# Side-chain replacements in a minibinder against a Bacteroidales XRE family regulator

The site posed a problem of mixed chemistry. On this largely helical surface of an XRE family transcriptional regulator from Bacteroidales, a small nonpolar patch of valine, proline and methionine lay among charged side chains and exposed backbone. A binder had to cover the patch while compensating nearby polar groups for the water they lost. Every structure and binding effect described here was predicted by computation, not measured.

Target sequence: MKFCDYIRQHRESLGLAQKELAEVLSVDVPMYSRYERGQRPLKEEHIPILASKLKVDCGELRKMWIADKVLSVVNEEEDASDILNIVAENINDGKKSDYGN

Starting minibinder, 81 residues: QNEAIALYKRENEEEFRELIRQIKDIMNQLEDVDPELVDEFYDYEEFVRMAETPEEYDKYMKKLKEVKKKVKKELKKEKAQ

Structure prediction before any mutation:
Amino acid sequence: MKFCDYIRQHRESLGLAQKELAEVLSVDVPMYSRYERGQRPLKEEHIPILASKLKVDCGELRKMWIADKVLSVVNEEEDASDILNIVAENINDGKKSDYGN
Amino acid sequence: QNEAIALYKRENEEEFRELIRQIKDIMNQLEDVDPELVDEFYDYEEFVRMAETPEEYDKYMKKLKEVKKKVKKELKKEKAQ
């Protein structure tokens, strides 16, 4: 599920208007409409506020937000899957690096 | 040529900024705004900023004024309900 669809579905399930989300995020209503339709990425400072208002876990929402940004960078690449595997290997190598001895 | 349009934009900047403010003011009163009007608003705002001639500038300023009328109608509809 796309990040923006997740946000919209949770807002609608709570019966909240777009204006209510715009107000807590301190953005204009038309700008919130663009965020919710995936035309603009939300800013990092918006994530904890949005998670609180939508009653979803902030850590999970932040992971989805970052994953959506990564997807937008690689989505047009023919080798997007291979590129992401390289990233995953580099992350795992850093975590498996044992410097204790 | 670039200096001519730059001067035209500067001379008309206050009207442009006021129009943008008025449209946002109306949109901020709506509980949910028509997404087509949101797209038109931001597209025409950008087209005014990127205009290369006074004729293009005035064309897209006119389009913004049309958006303002449409969002006023949407607000009246919402308040009547």

The binder met the target with its first two helices and the loop between them. Each mutant was made from, and compared with, the best design so far, called the reference.

## 1. N to A at position 28

Binder N28, in the first helix, lay against target D28 and hydrogen-bonded to it and to the backbone of target V29. The alanine mutant was predicted to bind much more weakly, and the starting design remained the reference. The mutant could not be placed reliably on the target, probably because a methyl group cannot supply the amide's hydrogen bonds.

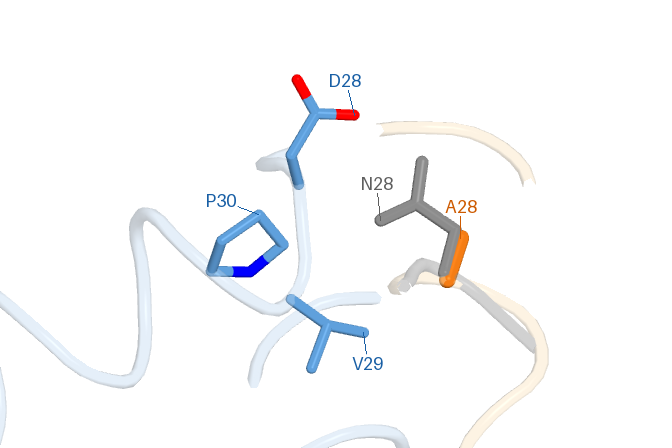
N to A at position 28, laid onto the reference pose, with the old side chain gray, the new one orange and target D28, V29 and P30 blue. Here and below, any dashes link polar atoms that lie close in one sampled model; the text counts only contacts that most of the models share.

## 2. M to R at position 27

Binder M27, also in the first helix, rested on target P30. Arginine was expected to reduce affinity greatly and was not kept. The model gave no dependable complex. A proline ring offers a nonpolar surface, which plausibly suited methionine better than a charged group that is costly to remove from water.

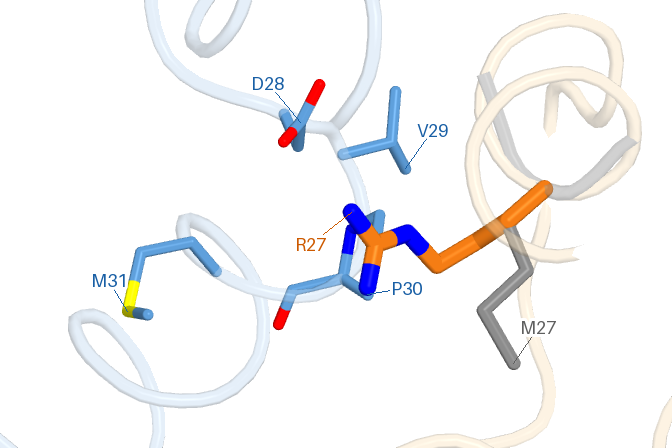
M to R at position 27, overlaid on the reference pose beside target D28, V29, P30 and M31.

## 3. N to Y at position 28

Tyrosine replaced the binder asparagine that bonded to target D28 and the V29 backbone. This mutant was a far poorer predicted binder and was dropped. Its contacts were uncertain. Tyrosine can hydrogen-bond, but its hydroxyl sits beyond a rigid ring and probably could not meet partners so close to the helix.

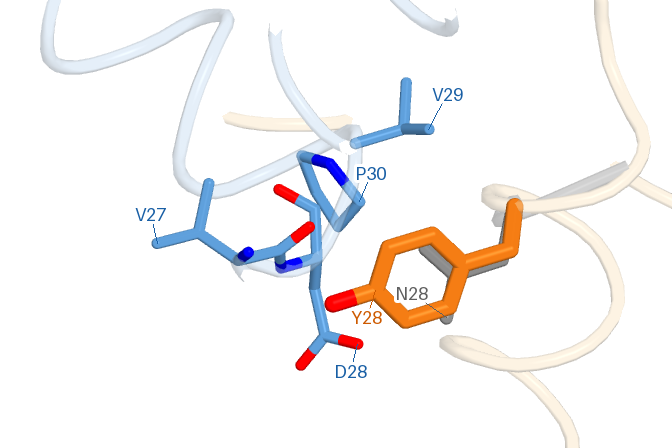
N to Y at position 28, overlaid on the reference pose with target V27, D28, V29 and P30.

## 4. N to E at position 28

This replacement put a longer, acidic side chain where binder N28 met target D28 and V29. By the model, the mutant was much less likely to bind, so the reference stood. No clear binding mode emerged. Glutamate may have been repelled by target D28, and its charged side chain cannot donate a hydrogen bond.

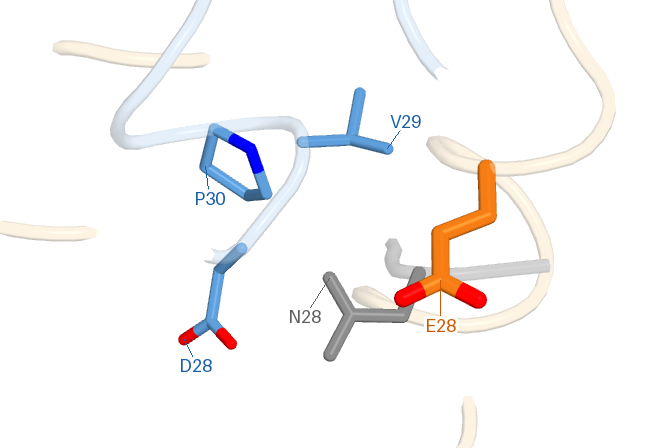
N to E at position 28, with target D28, V29 and P30.

## 5. D to S at position 39

Binder D39, in the second helix, formed a salt bridge with target R37 and a hydrogen bond with target Q39. The serine mutant was expected to be a much weaker binder and was set aside. Its position on the target was unresolved. Short and neutral, serine would give up the charge pairing and might not reach the glutamine.

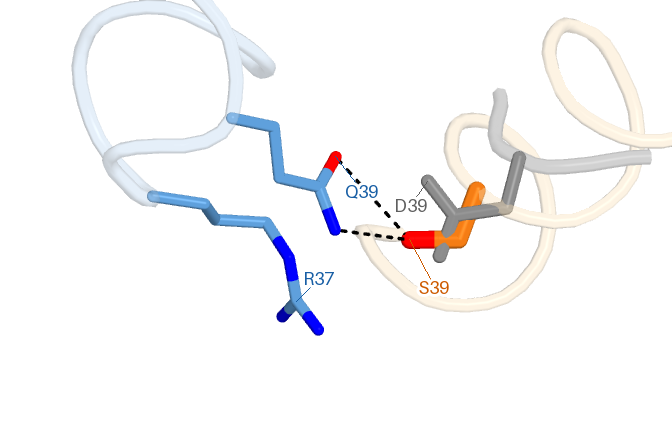
D to S at position 39, with target R37 and Q39.

## 6. Y to R at position 42

Binder Y42, further along the second helix, lay against target P30, M31 and R34. With arginine there, the design was predicted to bind more weakly, and tyrosine stayed. The new contacts could not be read with confidence. The replacement likely lost a flat packing surface while bringing positive charge near target R34.

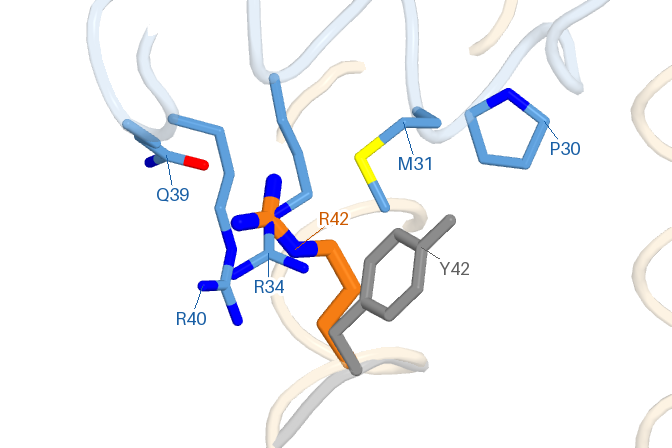
Y to R at position 42, overlaid on the reference pose among target P30, M31, R34, Q39 and R40.

## 7. D to N at position 39

Asparagine replaced the binder aspartate paired with target R37 and Q39. The change was expected to reduce affinity sharply and was not carried forward. No trustworthy arrangement was found. Because asparagine keeps roughly the same size and can still hydrogen-bond, the result suggested that the negative charge itself mattered.

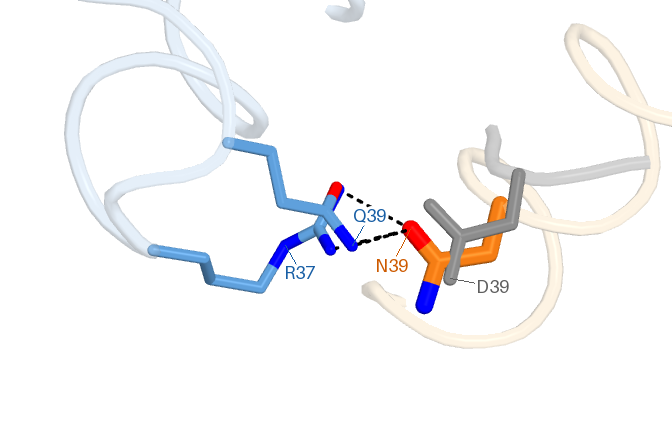
D to N at position 39, beside target R37 and Q39.

## 8. Y to F at position 42

This replacement removed the hydroxyl from the binder ring that covered target P30, M31 and R34. The mutant was predicted to bind more tightly and became the reference. Phenylalanine touched the same residues, so the contacts alone did not explain the gain. Possibly the ring did the useful packing, while the hydroxyl carried a cost for leaving water.

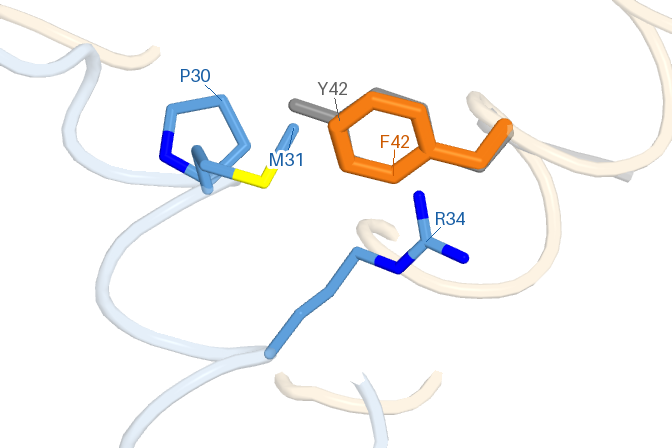
Y to F at position 42, with target P30, M31 and R34.

## 9. N to D at position 28 and D to I at position 39

Binder N28 had bonded to target D28 and V29, and binder D39 to target R37 and Q39. The double mutant was a much poorer predicted binder, and neither replacement was kept. It had no well-defined placement. The new aspartate would face another acid, and isoleucine cannot form a salt bridge, so either change or both could have been responsible.

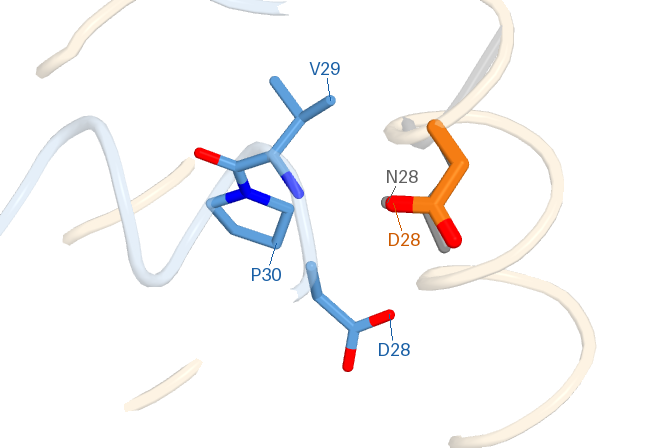
N to D at position 28, overlaid on the reference pose near target D28, V29 and P30.

## 10. V to S at position 38

Binder V38, in the second helix, nestled against target P30 and R34. Serine made binding far less likely, by the model, and valine was retained. The predicted complex was unreliable. Valine probably filled space between the proline ring and the hydrocarbon part of the arginine, a role poorly suited to a small polar side chain.

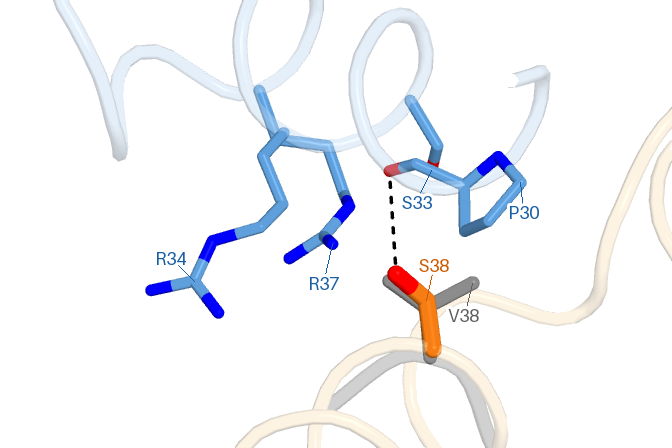
V to S at position 38, with target P30, S33, R34 and R37.

## 11. N to K at position 28 and Q to I at position 29

In the binder's first helix, N28 hydrogen-bonded to target D28 and V29, whereas Q29 only grazed target K19. The mutant was expected to be a far weaker binder and was discarded. No contacts could be assigned securely. Although opposite in charge to target D28, lysine may have been too long to reproduce asparagine's bonds, but its effect could not be separated from that of isoleucine.

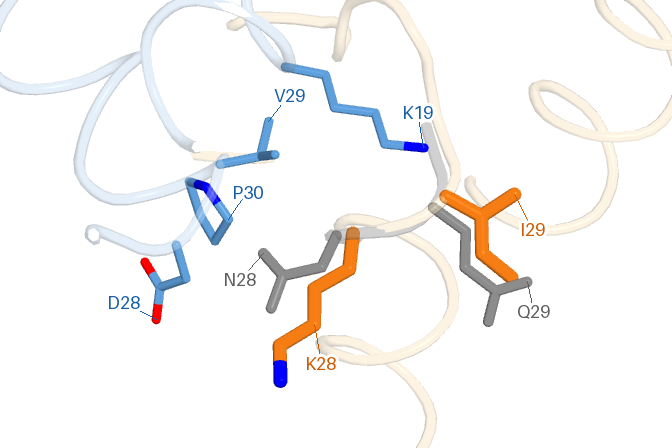
N to K at position 28 and Q to I at position 29, with target K19, D28, V29 and P30.

## 12. E to Y at position 31

Binder E31, in the loop, touched target A17 and made backbone-to-backbone hydrogen bonds with target Q18 and K19. Tyrosine was expected to reduce affinity and was not adopted. It lay against target A17 and K19 and kept the backbone bond to Q18, but the one to K19 was lost. Accommodating the ring may have shifted the loop.

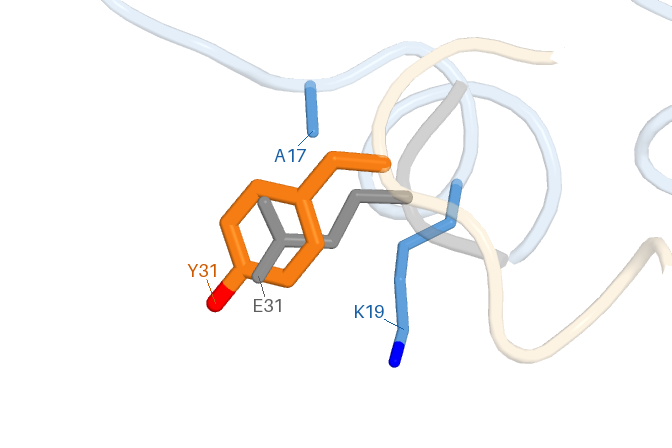
E to Y at position 31, with target A17 and K19.

## 13. D to N at position 32

Binder D32, in the loop, hydrogen-bonded to the backbone of target Q18. Its salt bridge with target R11, seen in the starting design, was absent from the current reference. The asparagine mutant was a better predicted binder and became the reference, carrying F42 with it.

Binder N32 kept the hydrogen bond and settled against target A17 and Q18, while binder V33 gained a backbone hydrogen bond to Q18. A neutral amide is easier to bury than a carboxylate, which may have let the loop sit closer.

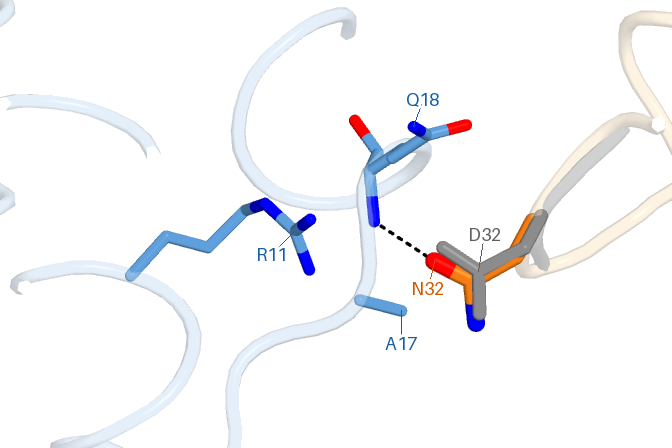
D to N at position 32, with target R11, A17 and Q18.

## 14. E to N at position 31

In the new reference, binder E31 met target Q18 and K19 through backbone hydrogen bonds. The asparagine mutant was predicted to bind about as tightly, and the reference was unchanged. Binder N31 preserved those bonds and touched target A17. This suggested that the backbone pairing mattered more here than the negative charge.

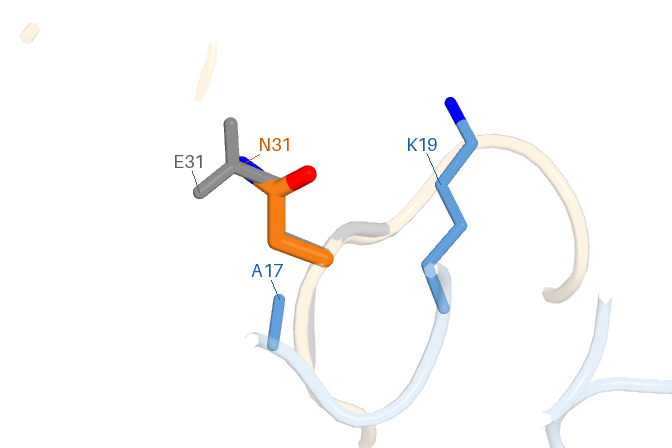
E to N at position 31, beside target A17 and K19.

## 15. N to A at position 28

Alanine again replaced the binder asparagine bonded to target D28 and V29, now in a design carrying N32 and F42. The mutant was predicted to bind far more weakly and was not kept. As before, it found no convincing position. The gains elsewhere apparently could not make up for the missing amide.

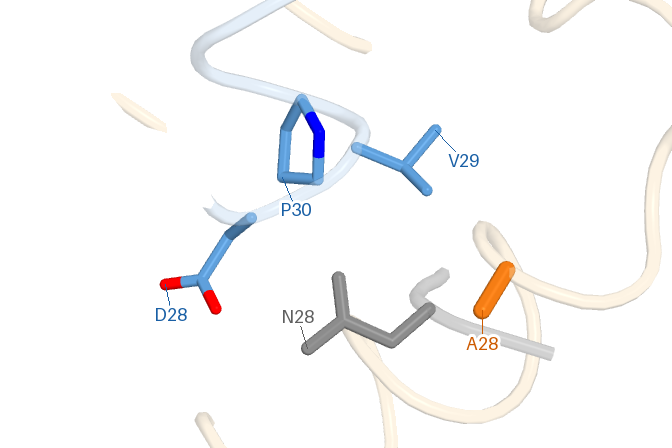
N to A at position 28, with target D28, V29 and P30.

## 16. K to T at position 24 and L to M at position 30

Binder K24, in the first helix, formed a salt bridge with target D28, while binder L30, in the loop, only brushed target K19 and V29. Together the replacements were expected to enhance affinity, and both entered the reference.

Binder T24 rested against target D28 without the salt bridge, and binder M30 remained as marginal as the leucine. Binder E31 now lay near the like charge of target E20. These contacts did not explain the gain, and neither replacement could be credited alone.

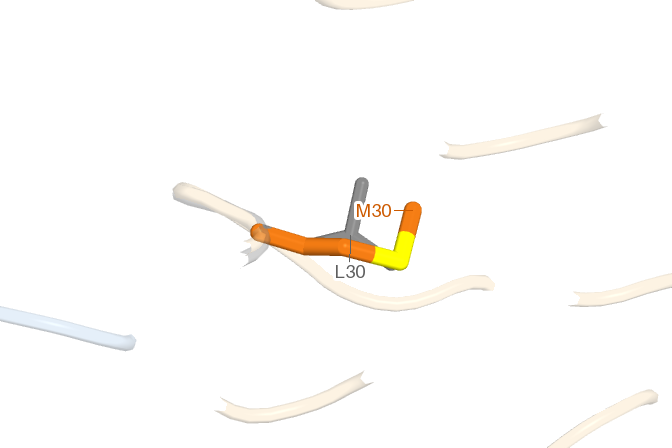
L to M at position 30, with no target residue near enough to be drawn.

## 17. E to M at position 31 and D to Q at position 39

Binder E31 touched target A17, paired with the backbone of Q18 and K19, and sat near E20. Binder D39 engaged target R37 and Q39. The mutant was much less likely to bind, by the model, and the reference held. Its binding geometry was uncertain. Losing the charge at position 39 was a plausible cause, given mutants 5 and 7, although the methionine was never tested alone.

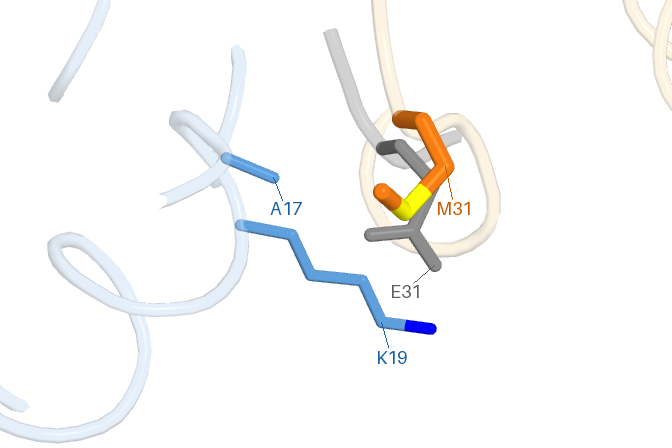
E to M at position 31, overlaid on the reference pose with target A17 and K19.

## 18. N to Q at position 28 and E to Y at position 31

Binder N28 both touched and hydrogen-bonded to target D28 and V29, while binder E31 lay along target A17, Q18 and K19, near E20. This mutant was expected to be a much weaker binder and was dropped. The model could not seat it with confidence. Glutamine's extra methylene may have carried the amide past its partners, but tyrosine had already lowered predicted affinity in mutant 12 and could have contributed.

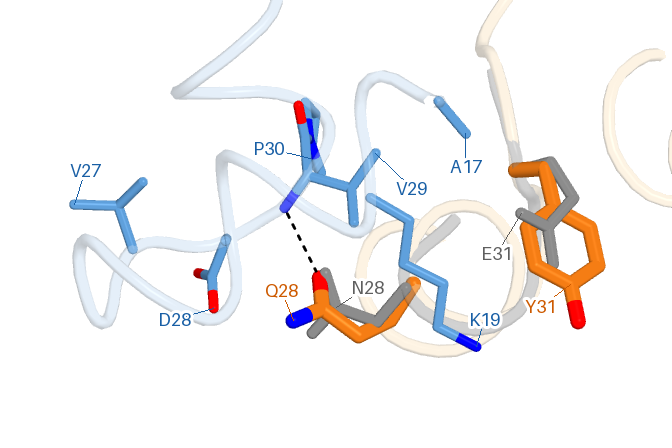
N to Q at position 28 and E to Y at position 31, with target A17, K19, V27, D28, V29 and P30.

## The final design

The best design was mutant 16: QNEAIALYKRENEEEFRELIRQITDIMNQMENVDPELVDEFFDYEEFVRMAETPEEYDKYMKKLKEVKKKVKKELKKEKAQ

It carried K to T at position 24, L to M at position 30, D to N at position 32 and Y to F at position 42. It was predicted to bind much more tightly than the starting design, and its interface was modelled with confidence.

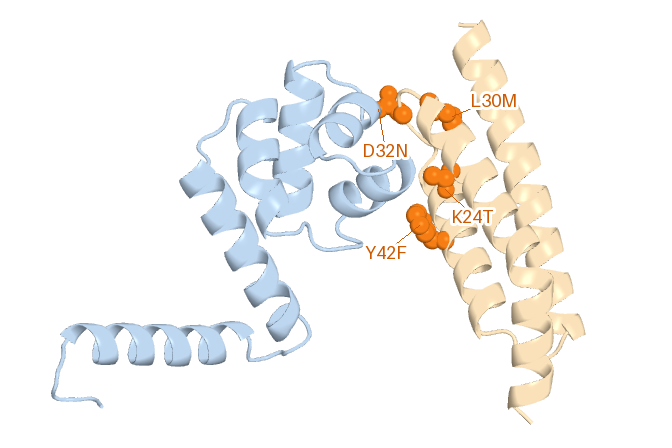
The whole final complex, with the target pale blue, the binder pale orange and the side chains that differ from the start as orange spheres.

## What this target wants from a binder

The predictions favored nonpolar cover around target P30, supplied by binder M27, V38 and F42. The valine also reached target S33 and R34, and the phenylalanine reached target M31 and R34. Arginine at position 27 or 42 and serine at position 38 were disfavored, and phenylalanine was preferred to tyrosine.

Beside that patch, they favored specific polar anchors: asparagine at binder position 28, for target D28 and the V29 backbone, and aspartate at position 39, for target R37 and Q39. Every mutant that altered either was a far poorer predicted binder, even when aspartate merely became asparagine.

In the binder loop, the predictions favored neutral asparagine at position 32 and intact backbone pairing with target Q18 and K19. Position 31 accepted glutamate or asparagine, but tyrosine was best avoided. Salt bridges were not equally valuable: those first made by binder K24 and D32 were absent from the best design, whereas the one from binder D39 to target R37 appeared to be worth preserving.